Nanobody substitutions against a Providencia sneebia dirigent protein

Target, the dirigent protein (possibly one domain of it): MKDPSSVIFMDLKAYSTKIVGDGEEMKICGLVNAKNSYGAYAGSRMFISHVTITGYRIETGFIAISSSNEEDKAILEMCNN

Starting nanobody: QVQLVESGGGLVQSGDSLRLSCTASGRISDLFNIGWYRQAPGKRRELVADITLGTMINYADSVKGRFTISRDNTKDTVYLQMNSLKPEDTAVYYCNATTKKEWVRYWGKGTQVTVSS

Predicted structure:
């Protein structure tokens, strides 16, 4: 059961990594929490995403959401680099 | 700089299969994310499937169960196996990657997939 309105993003941090042409490449990191089948939030997972900012436009690239403690650690390591 | 070259597109009939390839000019292990997007005429480019950190695989809902993404590190190539193709899968398919080191996105030039009824 998937319900987009049940997803909460927390502790968002954005990092500028490089300017390529007129675009600024950005790393977005944070926590995401989603309701389980009983309507309760079950805990937070790390996520990481790519964004490019070109003037006044924002283009979202991939988004990766952890599903395990191991993936949390891998994403956190990438976010801290 | 990373160059991404797609191949394997073509014209097929509904129900057929195709396999797309995306070959990177560098090591695909140096990429944080690599995958496939598609864009049909008049529509937004959309994610089809990707691999993050070599092991985290995501699919668009519309292709789950029909498409499989995989990689071959020895050939620095990522594949998209497309089974049970439908006319609504008709699009230009683009390879896209984000590098680990500088967090930069690169796009291939795309390969056309056309599925007739």
């Amino acid at each position: 059961m998937k319900d987009p309105s049940s997803v909460i993003f927390m502790d968002l941090k954005a990092y500028s990594t490089k300017i390529v042409g007129d675009g600024e490449e950005m790393k977005i990191c944070g926590l995401v929490n989603a309701k389980n089948s009983y309507g309760a939030y079950a805990g937070s997972r790390m996520f990481i995403s790519h964004v490019t900012i070109t003037g006044y436009r924002i283009e979202t690239g991939f988004i990766a959401i952890s599903s395990s403690n191991e993936e949390d650690k891998a994403i956190l390591e990438m976010c801290n680099n | 700089q990373v160059q991404l070259v797609e191949s394997g597109g073509g014209l097929v009939q509904s129900g057929d299969s195709l396999r797309l390839s995306c070959t990177a000019s560098g090591r695909i292990s140096d990429l944080f994310n690599i995958g496939w997007y598609r864009q049909a005429p008049g529509k937004r480019r959309e994610l089809v499937a990707d691999i993050t950190l070599g092991t985290m695989i995501n699919y668009a809902d519309s292709v789950k169960g029909r498409f499989t993404i995989s990689r071959d590190n020895t050939k620095d190539t990522v594949y998209l196996q497309m089974n049970s193709l439908k006319p609504e899968d008709t699009a230009v398919y683009y390879c896209n990657a984000t590098t680990k080191k500088e967090w930069v996105r690169y796009w291939g030039k795309g390969t056309q997939v056309t599925v007739s009824s």

The site spans target strands carrying K27, I48, H50 and F62, and a helix carrying E71, A74 and M78. Nanobody W103, in CDR3, lies among the strand residues and reaches M78. Nanobody F32, N33 and T98 gather around target F62, while CDR2 meets target A64 and the helix. Both chains are numbered sequentially, with no antibody scheme. All structures and binding outcomes here are computed, not measured. Each variant is built on, and compared with, the best design so far, the incumbent.

1. T98V, K100R, W103F and R105L together rank better than the start. F103 fills much the same site as the tryptophan, losing its hydrogen bond to the target M26 backbone but touching S49. L105 trades a salt bridge with target E59 for packing on G61 and F62, and nanobody E102 loses its bridge to target K18. Nonpolar contact may outweigh the lost polar bonds, though no single substitution can be credited. This becomes the incumbent.

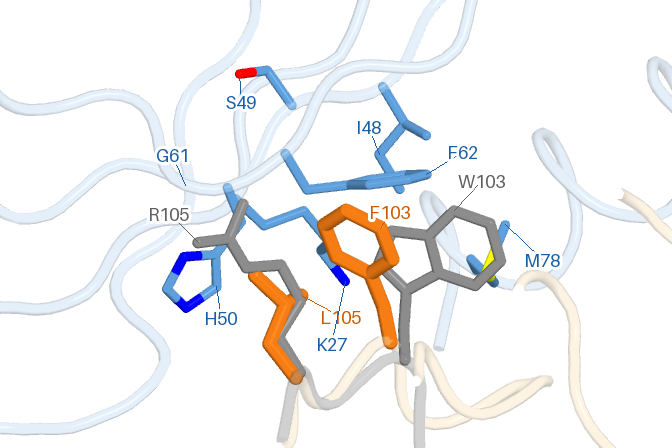
W103F and R105L near target I48, H50 and F62, with the old binder laid onto the new pose; old side chains are gray, new ones orange and target residues blue. Only one of the repeated predictions is pictured each time, with dashes for its possible hydrogen bonds; the text goes by what most predictions agree on, which may be fewer bonds.

2. K101D, F103W and L105E leave predicted binding about the same. The tryptophan regains its bond to target M26, and the bridge to K18 returns. Against that, D101 gives up the lysine's contacts with target E77 and N81, and E105 keeps only H50. Gains and losses may cancel, and the incumbent stays.

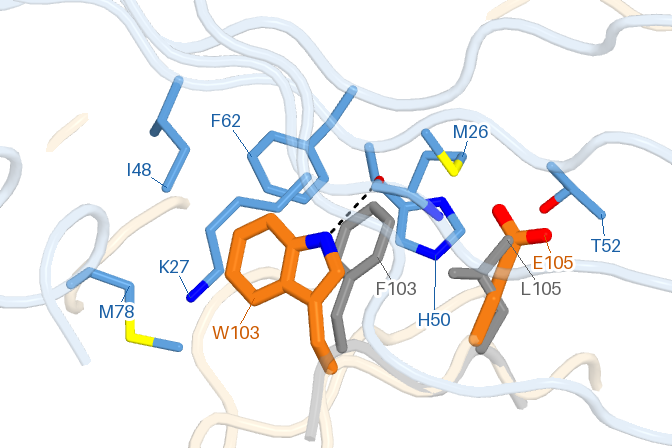
F103W and L105E near target M26, K27, H50 and F62, with the old binder laid onto the new pose.

3. With T52I and K101E, the nanobody ranks far worse. No reliable pose emerges, so only the old contacts offer clues. E101 would put an acid where lysine paired with target E77, and I52 a nonpolar group beside E71. Since aspartate at 101 is tolerated in variant 2, charge alone is a doubtful explanation.

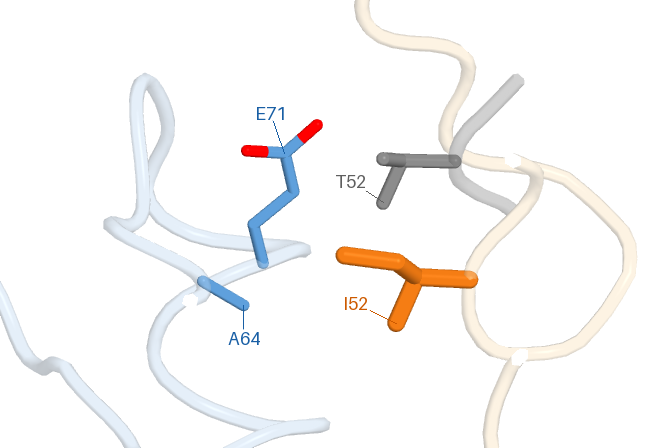
T52I beside target A64 and E71.

4. N33T with F103T is much less likely to bind, by the model, and the complex is poorly defined. Both original residues touch target F62. Threonine probably cannot fill the space the F103 ring occupies between target K27, I48 and M78, although N33T may contribute too.

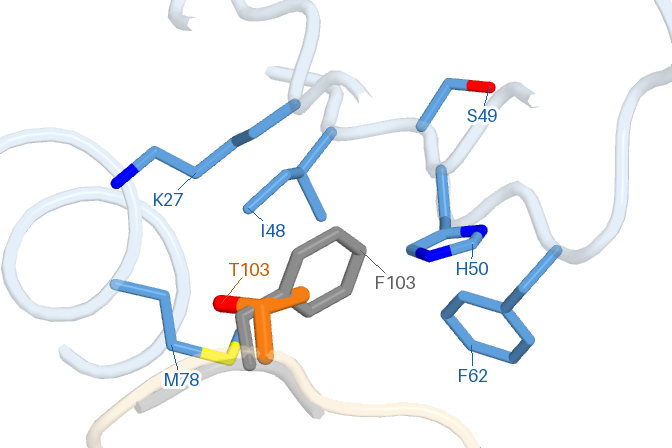
F103T near target K27, I48, F62 and M78, with the variant laid onto the earlier pose.

5. N33A, T52F, R100G and L105R are predicted to impair binding severely, leaving no dependable pose. A33 shortens a side chain that touches target F62, F52 adds a ring near E71, and G100 may loosen CDR3. Arginine at 105 is present in the start, so it seems an unlikely sole cause.

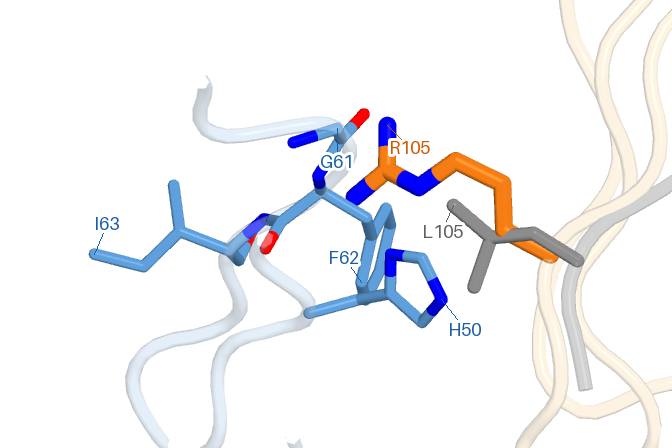
L105R near target H50, G61 and F62, with the variant laid onto the earlier pose.

6. The combination F32Y, L53I and L105F ranks far below the incumbent. The model cannot place it with confidence. F32 had sat against target F62, A64, A74 and M78, a nonpolar patch that may suit a hydroxyl poorly. I53 changes the branching against the target helix, and F105 may crowd G61.

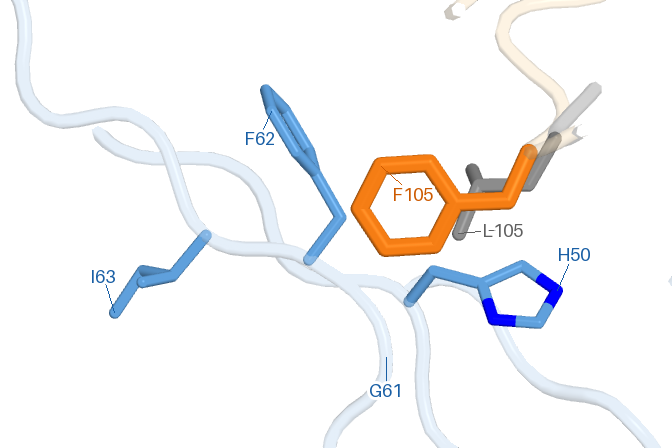
L105F near target H50, G61 and F62, with the variant laid onto the earlier pose.

7. F32I, L53A, V98Y and R100G give a nanobody predicted to bind far more weakly, with no settled pose. I32 and A53 remove bulk facing the target helix, while Y98 adds a ring where valine already meets target F62. Either a cavity or a clash is plausible.

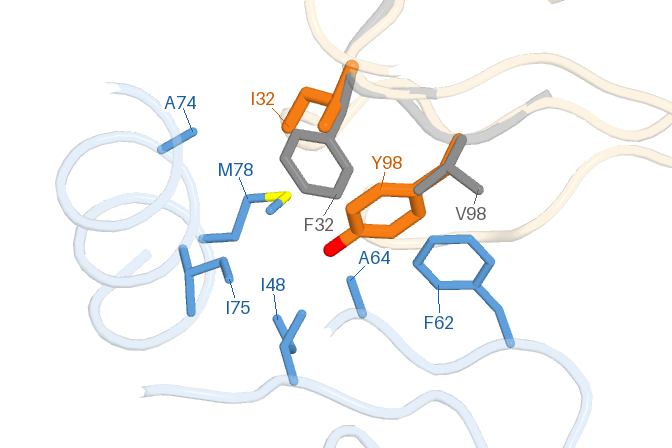
F32I and V98Y near target I48, F62 and M78, with the variant laid onto the earlier pose.

8. T52R, K101N and L105S are predicted to improve binding. S105 leaves the leucine's contacts and hydrogen-bonds to target E25, including its backbone. R52 lies along target F62 and A64 and bonds to the I63 backbone. N101 keeps the backbone bond to target N81 without the E77 salt bridge. The new hydrogen bonds may compensate for F103 slipping off target F62 and M78, and for nanobody R44 nearing the like-charged target R57. All three substitutions carry forward.

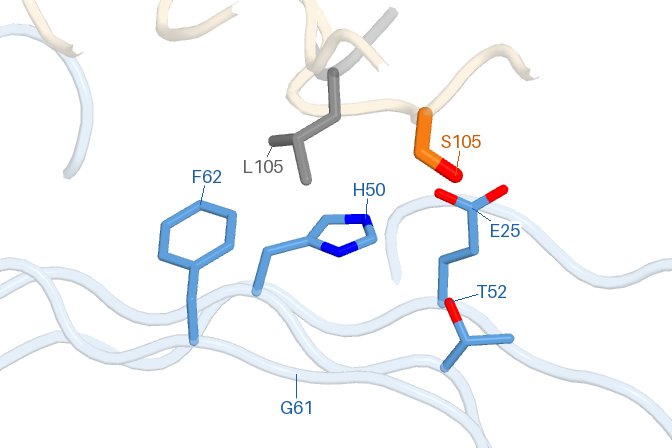
L105S near target E25, H50 and F62.

9. N33R, V98P and S105H make binding much less likely, by the model, and the pose is uncertain. P98 removes a backbone NH and constrains the base of CDR3, where valine rests on target H50 and F62. H105 replaces the serine bonded to target E25, and R33 brings bulk and charge to F62.

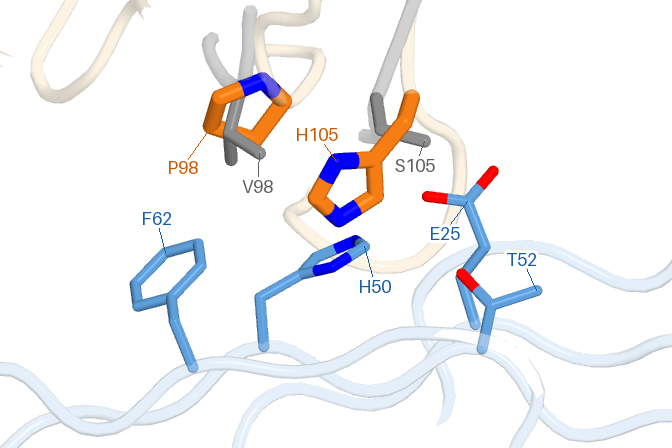
S105H and V98P near target E25, H50 and F62, with the variant laid onto the earlier pose.

10. R52S, F103L and V104Y rank far worse, and no trustworthy complex is found. S52 is probably too short for the arginine's bond to target I63. L103 keeps a nonpolar group against target K27, I48 and H50 but lacks the flat ring, and Y104 may be too large beside T17 and K18.

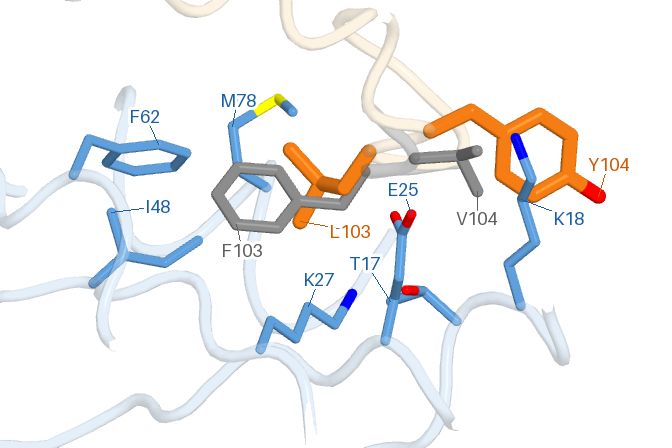
F103L and V104Y near target T17, K18, K27 and I48.

11. Predicted binding is much weaker with N33Y, R100F and V104A. Without a reliable pose, the causes are guesses: Y33 could crowd target F62, and A104 offers less surface to T17 and K18. The replaced R100 only grazes target M78, so its contacts explain little.

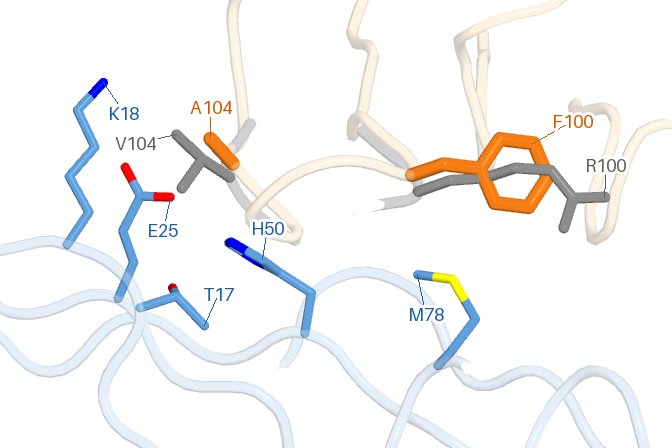
V104A and R100F near target T17, K18 and M78.

12. N33Q and V104L rank far worse than the incumbent. Each adds just one methylene, yet the pose becomes unreliable. This suggests a close fit at nanobody 33 against target F62, at nanobody 104 against target T17 and K18, or at both.

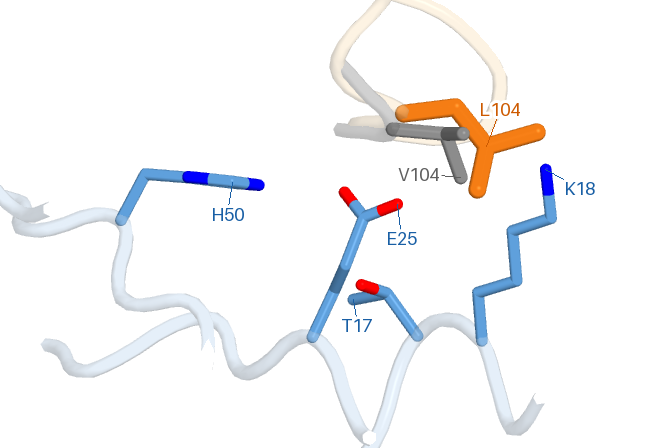
V104L near target T17 and K18, with the variant laid onto the earlier pose.

13. R52L, V98T, E102R and V104I are predicted to impair binding greatly, and the nanobody finds no convincing position. L52 has no side-chain donor for the target I63 backbone, T98 returns a hydroxyl beside F62, and I104 enlarges the valine next to K18. E102 hardly contacts the target, so the effect of reversing its charge is unclear.

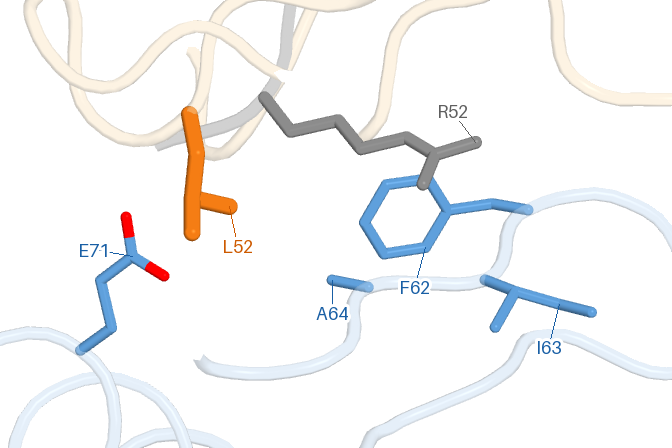
R52L near target F62, I63, A64 and E71.

14. F32Y with M56V is predicted to bind much more weakly. Here a pose is found, but it has shifted. Y32 hydrogen-bonds to target E71 and leaves I48, while R52 swaps its I63 backbone bond for a salt bridge with E71. The shorter V56 loses steady contact with the target. New polar bonds apparently do not make up for the disturbed packing.

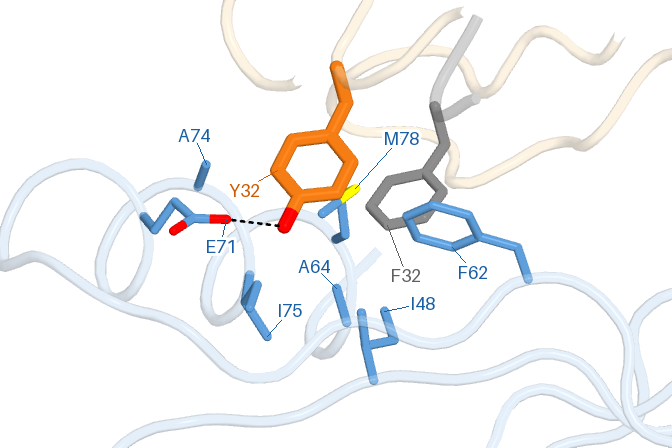
F32Y near target I48, F62, E71 and M78.

15. R52S and E102L rank level with the incumbent, which is kept. S52 only brushes target F62 and A64, but F103 regains F62 and M78, and nanobody R45 pairs with target E59. L102 is as peripheral as the glutamate. The arginine thus looks dispensable, which points to F103L or V104Y as the likelier trouble in variant 10.

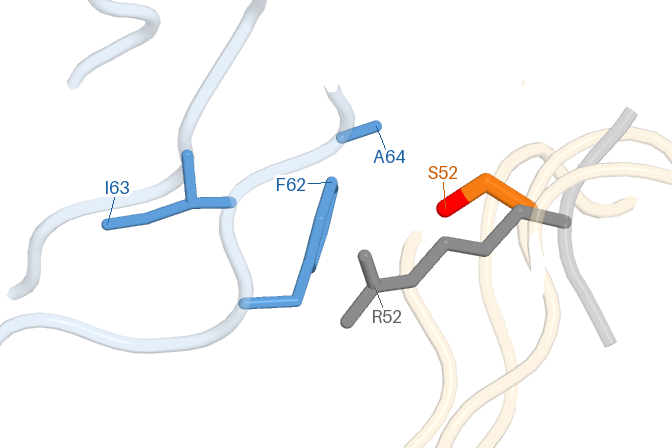
R52S near target F62, I63 and A64.

16. R52T and R100K, both returns to starting residues, rank better. T52 sits on target A64 without the I63 bond, and K100 now rests against M78. F103 picks up packing on target T17 and F62, and framework Y37 hydrogen-bonds to the F62 backbone. The smaller residue at 52 may let the nanobody seat better, though the two effects are not separated. This becomes the incumbent.

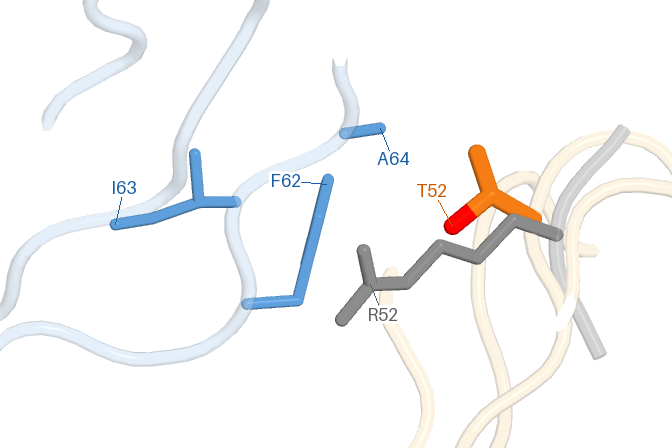
R52T near target F62, I63 and A64.

Variant 16 is the overall best. It ranks far better than the start, has a confidently modelled interface, and differs by T98V, K101N, W103F and R105S.

Final nanobody: QVQLVESGGGLVQSGDSLRLSCTASGRISDLFNIGWYRQAPGKRRELVADITLGTMINYADSVKGRFTISRDNTKDTVYLQMNSLKPEDTAVYYCNAVTKNEFVSYWGKGTQVTVSS

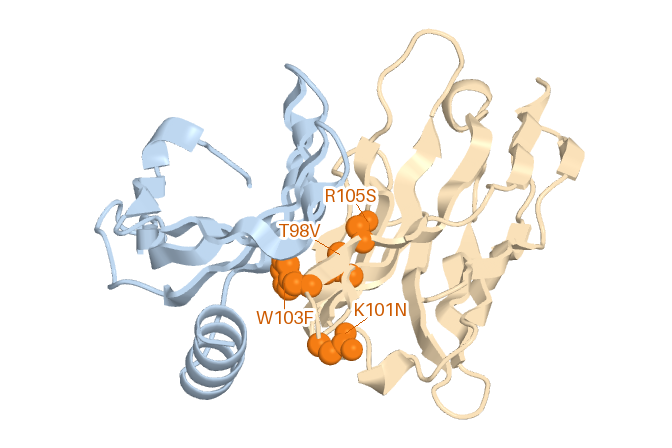
The final complex, with the target pale blue, the binder pale orange and side chains that differ from the start as orange spheres.

The predictions favor a binder that covers target I48, H50, F62 and M78 with closely fitted, largely nonpolar side chains. Nanobody 103 is central and appears to need an aromatic ring, either phenylalanine or tryptophan. F32, N33 and V98 surround target F62, V104 meets K18, and L53 and M56 cover the helix. Every variant altering 32, 33, 53, 56 or 104 ranks far worse, always alongside other substitutions, so these are best left alone without any one being shown essential.

At the edges, the predictions favor serine at nanobody 105 near target E25, and framework Y37 and R45 facing the target F62 backbone and E59. Nanobody 52 accepts polar threonine, serine or arginine, whereas isoleucine, leucine and phenylalanine appear only in much poorer variants. Also disfavored are variants with a ring at 105, or tyrosine or proline at 98. Avoid trading central packing for extra salt bridges: the starting ones from nanobody 102 and 105 are both absent from the best design.